# Antibody substitutions against a gammaproteobacterial carrier domain-containing protein

The target, a carrier domain-containing protein from Gammaproteobacteria: MTEQYQELVDWVITKKKLPVDFSLDQDLVDSGILDSLFFVEYVLMIQELSGKEIEVGEELLESTRSLTKVKTNFFQ

The starting antibody Fv, with heavy (HC) and light (LC) chains each numbered sequentially: VH: EVQLVQSGRGLVRPGGSLRLSCAASGFTDDGTKFSWVRQGPGMGLEWVSTINVSVGRTYYVDSVKGRFTISRDNSKDTLFLHMTSLRAEDTAVYYCAKILRDFSSGRYSVSWGQGTLVTVSS VL: DIVMTQSPSTLSASVGDRVTITCRASQSINNNLAWYQQKPGKAPKLLMYKASTLETGVPSRFSGSGSGTEFTLTISSLQTDDFATYYCQKTVGSRITFGPGTKVEIK

Modelled complex:
């Protein structure tokens, strides 16, 4: 699971042109990194890399708003 | 068909060093990874190392950690595998591979080099 | 690390036979699996990706199925060109691990 999580992190860094040492705790919603178009790709990528089905609902944004939260919720 | 051009063959004694090279064309940074894959005589394919060129992150199979280094030159046209402390079990044909994966479309493509024979023998 | 396994290691078959090769991942990789064909002295050739999507130019007698941890490659009617070694490979992550291979030999 660790390498699949690293793949997600690297993909976000590449897609959003972030620094390689980008903080995993940073809020992706408040920073504007997760815009509505990118969010669809992001959720699909989390599902692909974690092997988990992701339920679309009110808690989805909150569980994914930082890369640390994604690790805790989908890659543990 | 081969789209990557590799260096010639190498013969080296145990404990020796060798650098493999792989010239790549048609390169893009986004989503591209380069890998070395080897195949010992009569053996299956073994992944050796990967570099994610967009972030510079490298990965190695455990048996080569600390001995092999994957790198890319500043021109972005040549991939290297620096091998040190070579052992008889490192004898193999070494392929470079250019890997593109587009998660949005699901497209996956691989371009292979022709292979470089490395022989580690007393 | 995700370990890839294949069965059988060697398979003897005749032209026209239906051939099935199995690949197993130690953890779920969804449909992130590629199949390769390799003939002696040649680099591997990609046959399909996403478990079942055929690469351009691959004959329709090749098909793939599976998701999660269990995958199959099927050749519906074996041709002389199909005698080769077949490898599965996980495409998720940067450790692009291969299965040990299945050699398809003439009976």
């Amino acid at each position: 699971m660790t390498e699949q999580y690293q793949e997600l992190v690297d993909w976000v860094i590449t897609k959003k042109k972030l620094p390689v040492d980008f903080s995993l705790d940073q809020d992706l919603v408040d920073s504007g990194i997760l815009d509505s178009l990118f969010f669809v790709e992001y959720v699909l990528m989390i599902q692909e890399l974690s092997g988990k089905e992701i339920e679309v609902g009110e808690e989805l944004l909150e569980s994914t708003r930082s890369l640390t939260k994604v690790k805790t919720n989908f890659f543990q | 068909e081969v789209q990557l051009v590799q260096s010639g063959r190498g013969l080296v004694r145990p404990g020796g060093s060798l650098r493999l090279s792989c010239a790549a064309s048609g390169f893009t940074d986004d989503g591209t990874k380069f890998s070395w894959v080897r195949q010992g005589p009569g053996m299956g394919l073994e992944w050796v190392s990967t570099i994610n060129v967009s972030v510079g992150r490298t990965y190695y199979v455990d048996s080569v950690k600390g001995r092999f280094t994957i790198s890319r030159d500043n021109s972005k046209d040549t991939l290297f595998l620096h091998m040190t402390s070579l052992r008889a079990e490192d004898t193999a044909v070494y392929y470079c591979a250019k890997i593109l994966r587009d998660f949005s479309s699901g497209r996956y493509s691989v371009s292979w080099g022709q292979g470089t024979l490395v022989t580690v023998s007393s | 690390d995700i370990v890839m396994t294949q069965s059988p290691s060697t398979l003897s078959a005749s032209v026209g036979d239906r051939v099935t090769i199995t690949c197993r991942a130690s953890q779920s990789i969804n449909n992130n699996l590629a199949w390769y064909q390799q003939k002696p002295g040649k680099a591997p050739k990609l046959l399909m990706y996403k478990a079942s999507t055929l690469e351009t130019g691959v004959p329709s007698r090749f098909s793939g199925s599976g998701s999660g941890t269990e995958f199959t490659l099927t050749i519906s009617s074996l041709q002389t060109d199909d005698f080769a070694t077949y490898y599965c490979q996980k495409t998720v992550g940067s450790r692009i691990t291969f299965g040990p291979g299945t050699k398809v030999e003439i009976k």

All structures and outcomes here are computed predictions, and none has been measured experimentally.

## Design 1: HC Asp30 to Tyr, HC Val55 to Trp, LC Arg95 to Tyr

Versus the starting template, the antibody with these three substitutions is predicted to bind far worse. In the template, HC Asp30 grazes target Thr14, HC Val55 rests against target Asp10 and Ile13, and LC Arg95 forms a salt bridge with target Glu3. The variant cannot be placed reliably on the target. Added bulk or the lost charge pair could be responsible, but no single substitution can be blamed.

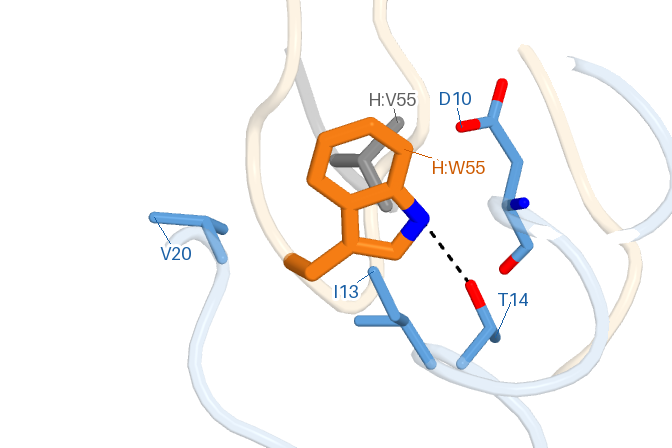
HC Val55 to Trp near target Asp10, Ile13, Thr14 and Val20, with the old side chain gray, the new one orange and target residues blue. In every panel, a dashed line is a polar contact in that particular model; the discussion ignores those that don't recur across predictions.

## Design 2: LC Asn32 to Tyr

With LC Asn32 to Tyr, the antibody is predicted to rank above the template as a binder. The asparagine in CDR-L1 hydrogen-bonds to target Glu48. Tyrosine keeps that interaction, adds a bond to the same residue's backbone and lies against target Leu49, so the gain plausibly comes from pairing a hydroxyl with a nonpolar ring. Elsewhere, HC Asn52 gains a hydrogen bond to target Asp10. This design becomes the template.

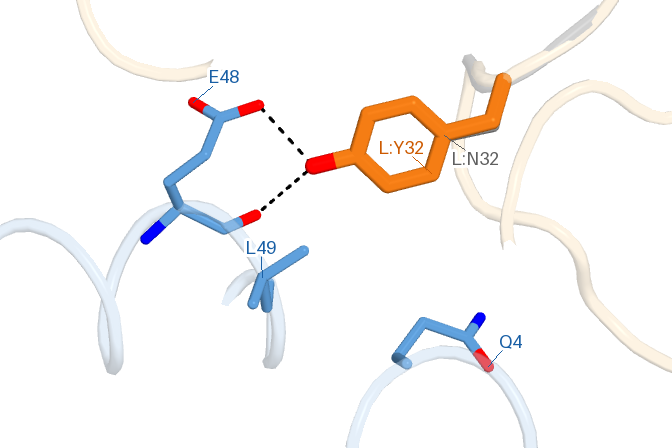
LC Asn32 to Tyr near target Gln4, Glu48 and Leu49, with the old binder overlaid on the new pose.

## Design 3: HC Gly31 to Tyr

There is reason to expect that HC Gly31 to Tyr weakens binding. The glycine in CDR-H1 makes no consistent contact, whereas tyrosine hydrogen-bonds to target Glu7 and meets Trp11 and Thr14. However, the antibody moves, separating HC Asn52 from target Asp10, HC Val55 from Ile13 and HC Phe103 from Glu7. In this setting, the ring seems to cost more than it adds, and the template stays.

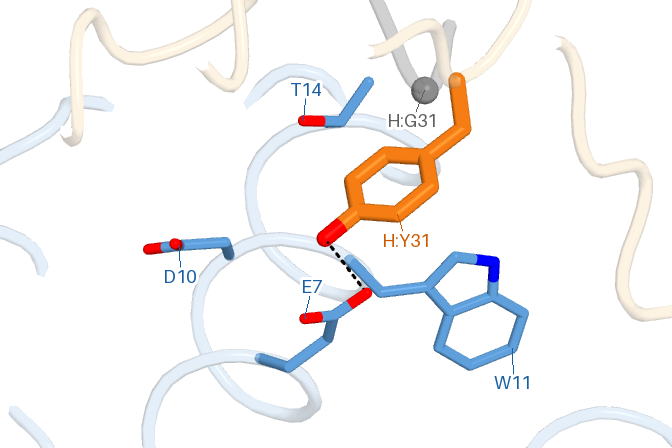
HC Gly31 to Tyr near target Glu7, Asp10, Trp11 and Thr14.

## Design 4: HC Tyr59 to Phe, LC Tyr32 to Asn

Given HC Tyr59 to Phe and LC Tyr32 to Asn, the antibody is predicted to bind worse. HC Tyr59 only brushes target Gln6 and Asp10, and phenylalanine settles against Gln6. Restoring LC Asn32 reduces the hold on target Glu48 and Leu49 to a faint touch on Glu48. That reversal of design 2 could explain the decline, leaving the effect of HC Phe59 unknown. Neither substitution is kept.

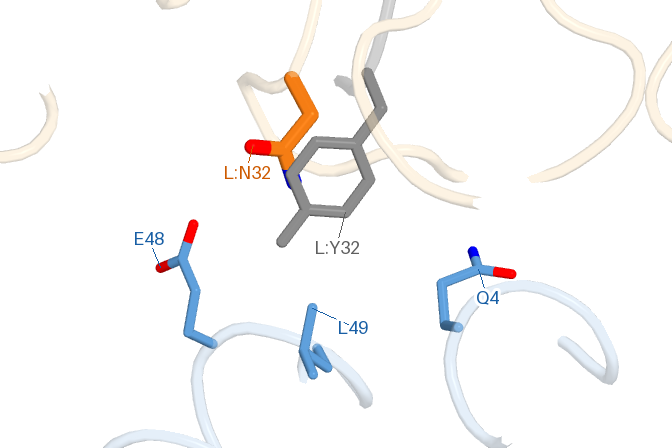
LC Tyr32 to Asn near target Gln4, Glu48 and Leu49.

## Design 5: HC Gly31 to Tyr, HC Arg57 to Leu

In a word, the prediction for HC Gly31 to Tyr with HC Arg57 to Leu is "worse". In CDR-H2, a salt bridge to target Asp10 gives way to leucine lying against Asp10 and Trp11. The antibody slides, and HC Tyr31 now meets target Met45 where glycine had no partner. HC Asn52 also loses its bond to target Asp10, which may add to the cost. The template is unchanged.

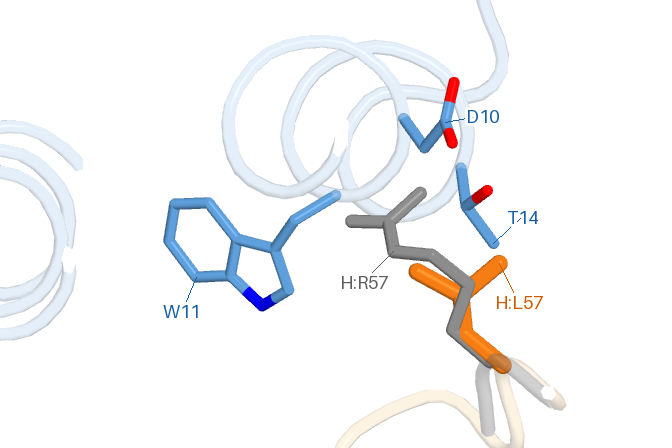
HC Arg57 to Leu near target Asp10, Trp11 and Thr14, with the old binder overlaid on the new pose.

## Design 6: HC Asn52 to Ile

For HC Asn52 to Ile, the model expects binding to fall. Isoleucine still touches target Asp10 but cannot donate asparagine's hydrogen bond. Covering a carboxylate without supplying another polar partner is usually costly, which may explain the result. The template stays.

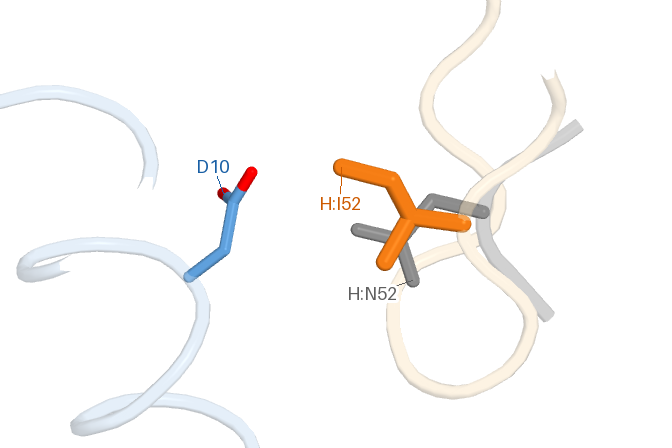
HC Asn52 to Ile beside target Asp10.

## Design 7: HC Arg57 to Leu

Versus the template, HC Arg57 to Leu alone is predicted to bind worse. Leucine replaces the salt bridge to target Asp10 with simple contact, and HC Val55 loses touch with that residue. Here the leucine apparently gains too little to repay the lost charge pair, and it is not kept.

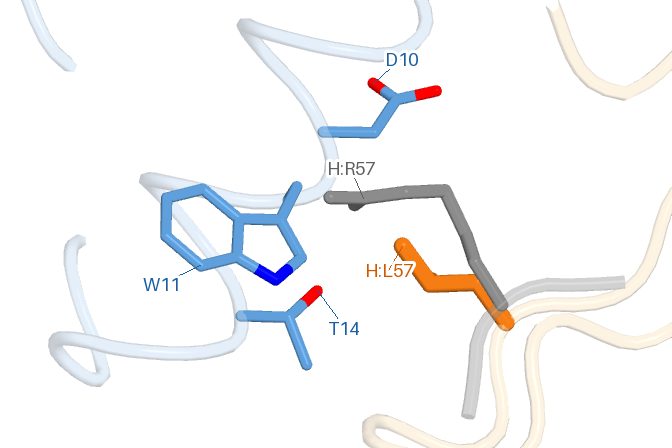
HC Arg57 to Leu near target Asp10, Trp11 and Thr14, with the old binder overlaid on the new pose.

## Design 8: HC Gly31 to Tyr, HC Arg57 to Leu, HC Phe103 to Tyr

With these three substitutions, the antibody is expected to rank below the template. HC Phe103 in CDR-H3 spans target Glu7, Met45, Glu48 and Leu49. In the displaced complex, its tyrosine replacement gains a hydrogen bond to Glu48 but leaves the other three. HC Tyr31 finds no lasting partner, and HC Leu57 again touches target Asp10 without a salt bridge. These losses plausibly outweigh the new bond, and the template stays.

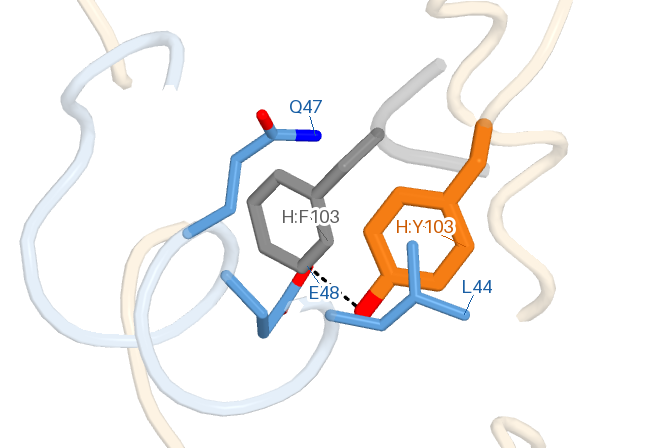
HC Phe103 to Tyr near target Leu44, Gln47 and Glu48, with the old binder overlaid on the new pose.

## Design 9: HC Asn52 to Tyr

There is reason to expect that HC Asn52 to Tyr makes binding much weaker. Asparagine hydrogen-bonds to target Asp10, but the tyrosine variant yields no trustworthy placement, so its contacts are unknown. The ring may be too large for this site. It is not kept.

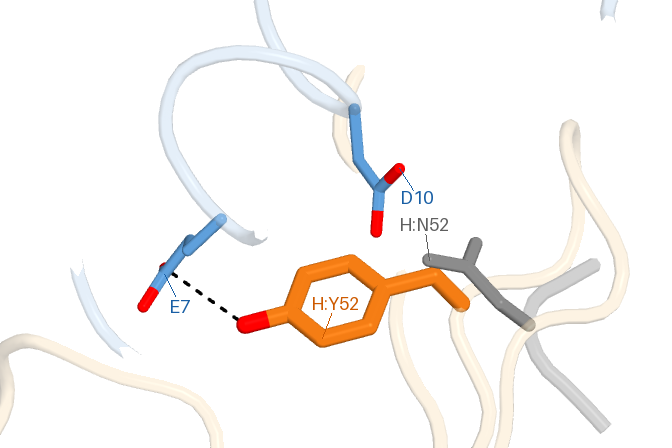
HC Asn52 to Tyr near target Glu7 and Asp10.

## Design 10: HC Asn52 to Ile, HC Arg57 to Leu

Given both HC Asn52 to Ile and HC Arg57 to Leu, the antibody is expected to bind worse. The hydrogen bond and salt bridge to target Asp10 both disappear. HC Ile52 only skims target Glu7, while HC Leu57 lies across Asp10, Trp11 and Thr14. The antibody also moves, bringing HC Asp30 near the like-charged target Glu41. Losing two polar anchors may leave it poorly positioned, and the template stays.

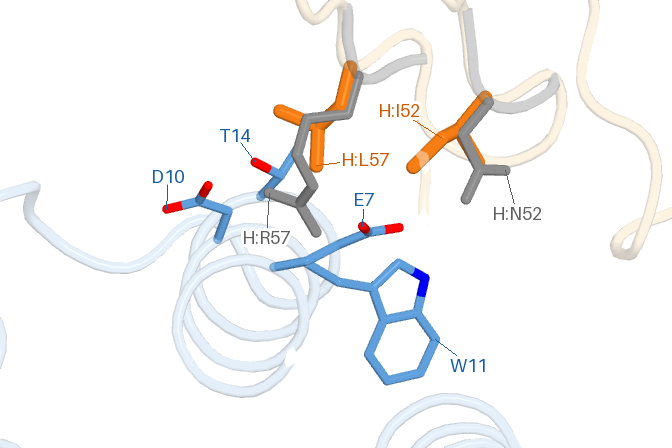
HC Arg57 to Leu and HC Asn52 to Ile near target Glu7, Asp10, Trp11 and Thr14, with the old binder overlaid on the new pose.

## Design 11: HC Ser54 to Asn

Summed up in a word, HC Ser54 to Asn is predicted to be worse. Both side chains sit against target Thr14, so the local contacts do not explain the result. The backbone of LC Ser28 loses a hydrogen bond to target Gln4, but the link is unclear. The template stays.

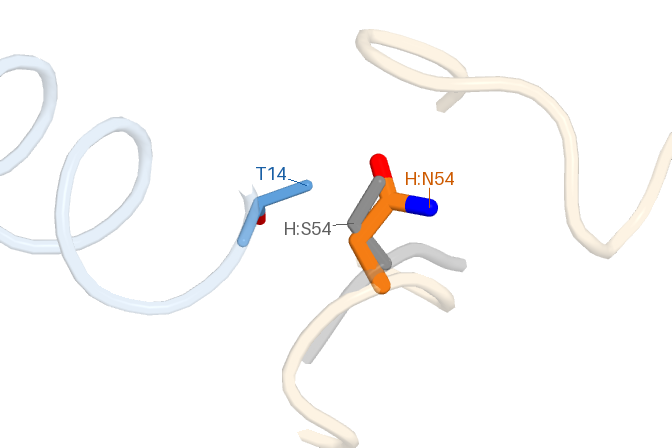
HC Ser54 to Asn beside target Thr14.

## Design 12: HC Asn52 to Ile, HC Ser54 to Glu, HC Arg57 to Leu

For these three substitutions, the model expects binding to rise. HC Glu54 keeps serine's contact with target Thr14 and adds a salt bridge to Lys17. HC Ile52 and HC Leu57 trade their predecessors' polar bonds to target Asp10 for close contact, and the leucine also reaches the nonpolar Ile13 and Val20. HC Tyr59 now supplies target Asp10 with a hydrogen bond.

Only HC Glu54 distinguishes this from design 10, so it makes the difference in this background, perhaps by holding the loop where the hydrophobic side chains fit. It has not been tried alone. All three enter the template.

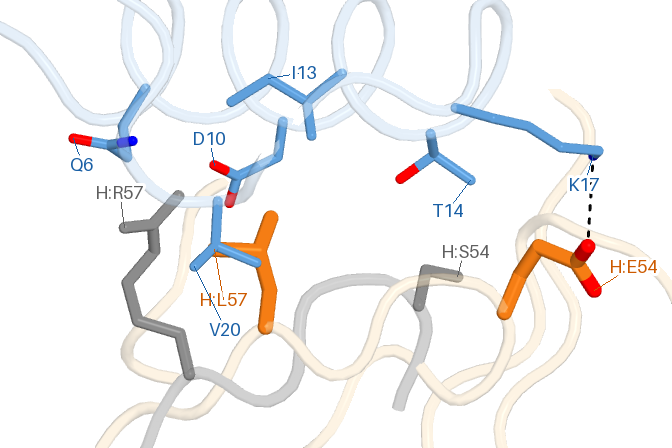
HC Arg57 to Leu and HC Ser54 to Glu near target Gln6, Asp10, Ile13, Thr14, Lys17 and Val20.

## Design 13: HC Gly31 to Tyr, HC Phe103 to Tyr

Versus the new template, HC Gly31 to Tyr with HC Phe103 to Tyr is predicted to bind better. Where glycine only grazes target Thr14, HC Tyr31 covers Glu7, Asp10, Trp11 and Thr14, and hydrogen-bonds to both the side chain and backbone of Glu7. HC Tyr103 retains phenylalanine's contacts with target Glu7, Met45, Glu48 and Leu49 while adding its own bond to Glu7.

Both tyrosines also appear in design 8, which lacks HC Ile52 and HC Glu54. The remodelled CDR-H2 may let them fit without displacing the antibody. Their separate contributions are unknown, and both join the template.

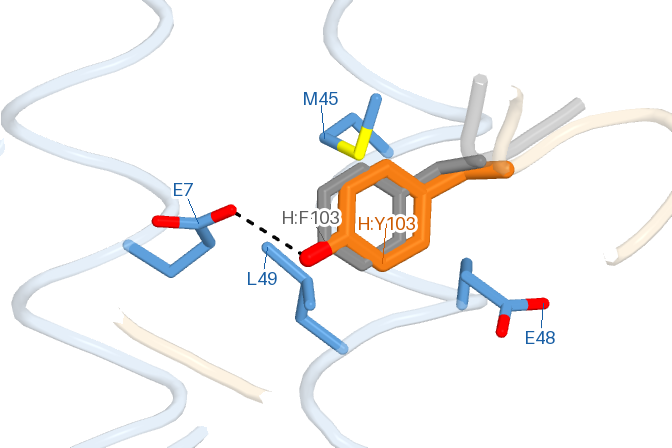
HC Phe103 to Tyr near target Glu7, Met45, Glu48 and Leu49.

## Design 14: HC Ile99 to Phe, LC Val92 to Arg

With HC Ile99 to Phe and LC Val92 to Arg, the antibody is predicted to rank far below the template. Neither residue at HC 99 consistently touches the target. LC Val92 nestles against target Glu3, Gln4 and Glu7, but the variant docks differently, with arginine along target Glu48 to Gly51, bonding to the backbones of Leu49 and Ser50. Either larger side chain could disrupt the original fit. Neither is kept.

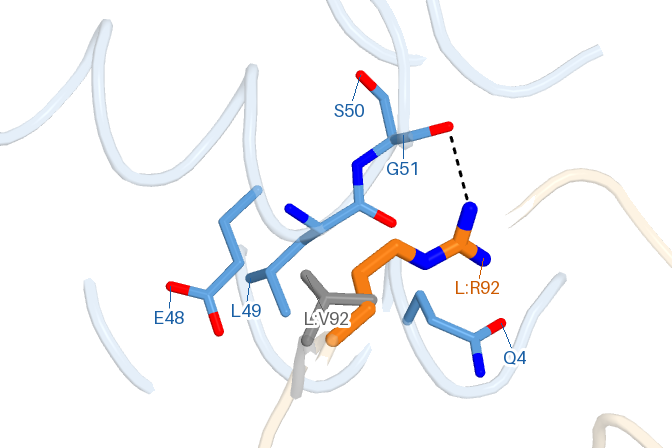
LC Val92 to Arg near target Gln4, Glu48, Leu49, Ser50 and Gly51, with the old binder overlaid on the new pose.

## Design 15: HC Asp30 to Ile, HC Leu57 to Ser

There is reason to expect that HC Asp30 to Ile with HC Leu57 to Ser greatly weakens binding. The template's HC Asp30 forms a salt bridge with target Lys15, whereas isoleucine finds no partner. HC Ser57 gives up leucine's contacts with target Asp10 and Val20 and bonds to Trp11 in a different docking arrangement. Either loss could matter, and the template stays.

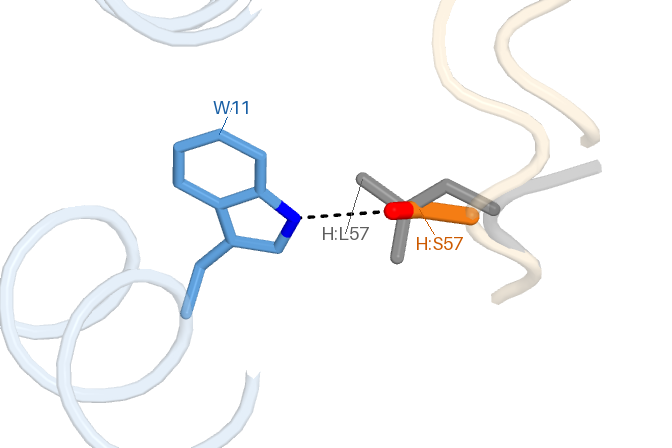
HC Leu57 to Ser beside target Trp11, with the old binder overlaid on the new pose.

## Design 16: HC Tyr59 to His

Given HC Tyr59 to His, the antibody is predicted to bind far worse. Tyrosine hydrogen-bonds to target Gln6 and Asp10, while the shorter histidine engages Glu7 instead. LC Asn30 also loses its bond to target Gln4. With HC 52 and HC 57 now nonpolar, target Asp10 may depend on the tyrosine's hydroxyl. HC Tyr59 stays.

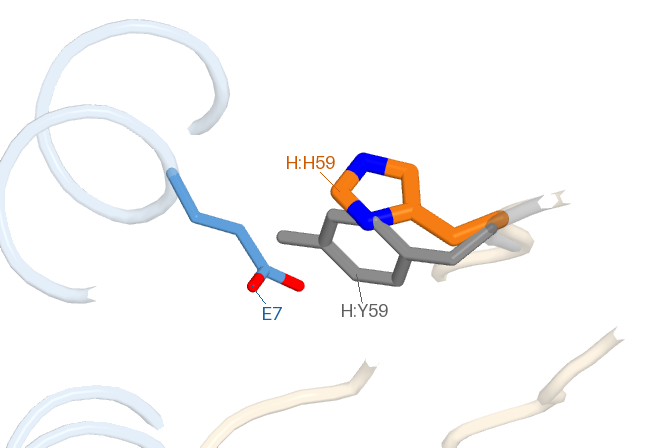
HC Tyr59 to His beside target Glu7, with the old binder overlaid on the new pose.

## Design 17: LC Ile29 to Met, LC Ser94 to Lys

In a word, the prediction for LC Ile29 to Met with LC Ser94 to Lys is "worse". Both residues at LC 29 only skim target Gln4. LC Ser94 lies near target Glu3, Glu7 and Asp10, yet lysine pairs with none of these acids and rests against Gln6. LC Lys50 gains a salt bridge to target Glu48, but the links from HC Asp30 to target Lys15 and LC Asn30 to Gln4 break, possibly explaining the decline. Neither substitution is kept.

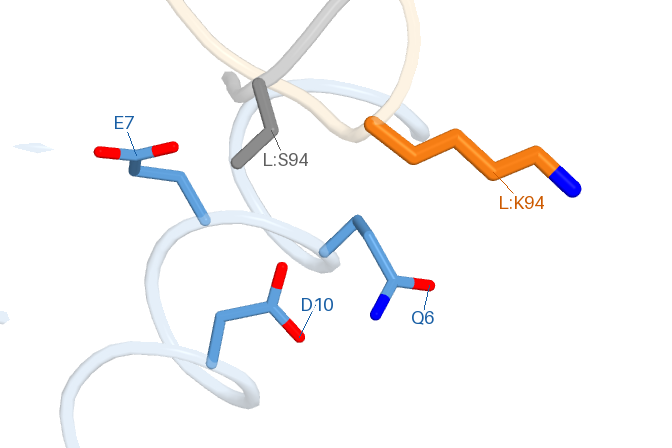
LC Ser94 to Lys near target Gln6, Glu7 and Asp10.

## What the target wants from a binder

Design 13 is the best overall, with a confidently modelled interface and far better predicted binding than the start. It carries HC Tyr31, Ile52, Glu54, Leu57 and Tyr103, together with LC Tyr32.

Its sequence: VH: EVQLVQSGRGLVRPGGSLRLSCAASGFTDDYTKFSWVRQGPGMGLEWVSTIIVEVGLTYYVDSVKGRFTISRDNSKDTLFLHMTSLRAEDTAVYYCAKILRDYSSGRYSVSWGQGTLVTVSS VL: DIVMTQSPSTLSASVGDRVTITCRASQSINNYLAWYQQKPGKAPKLLMYKASTLETGVPSRFSGSGSGTEFTLTISSLQTDDFATYYCQKTVGSRITFGPGTKVEIK

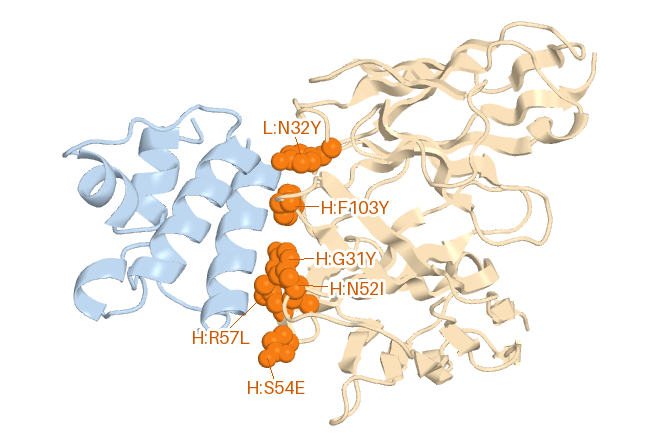
The final complex, with the target pale blue, the binder pale orange and side chains that differ from the start as orange spheres.

The predictions favor tyrosines around the target's helical acids, where a hydroxyl can bond while the ring covers nearby surface. HC Tyr31 and HC Tyr103 engage target Glu7, HC Tyr59 serves Gln6 and Asp10, and LC Tyr32 holds Glu48 and Leu49. HC Tyr103 also covers target Met45.

They favor opposite charges in specific places: HC Asp30 and HC Glu54 for target Lys15 and Lys17, and HC Lys33 and LC Lys90 for target Glu7 and Glu3. Moderately sized hydrophobic side chains complete the fit, with HC Ile52, Val55 and Leu57 along target Asp10, Thr14 and Val20, and LC Val92 against target Glu3, Gln4 and Glu7.

The predictions disfavor tyrosine at HC 52, histidine at HC 59 and removing the polar partners of target Asp10 without compensation. Context matters throughout: HC Tyr31, Ile52 and Leu57 each lower predicted binding when introduced alone, and appear in improved designs only alongside HC Glu54.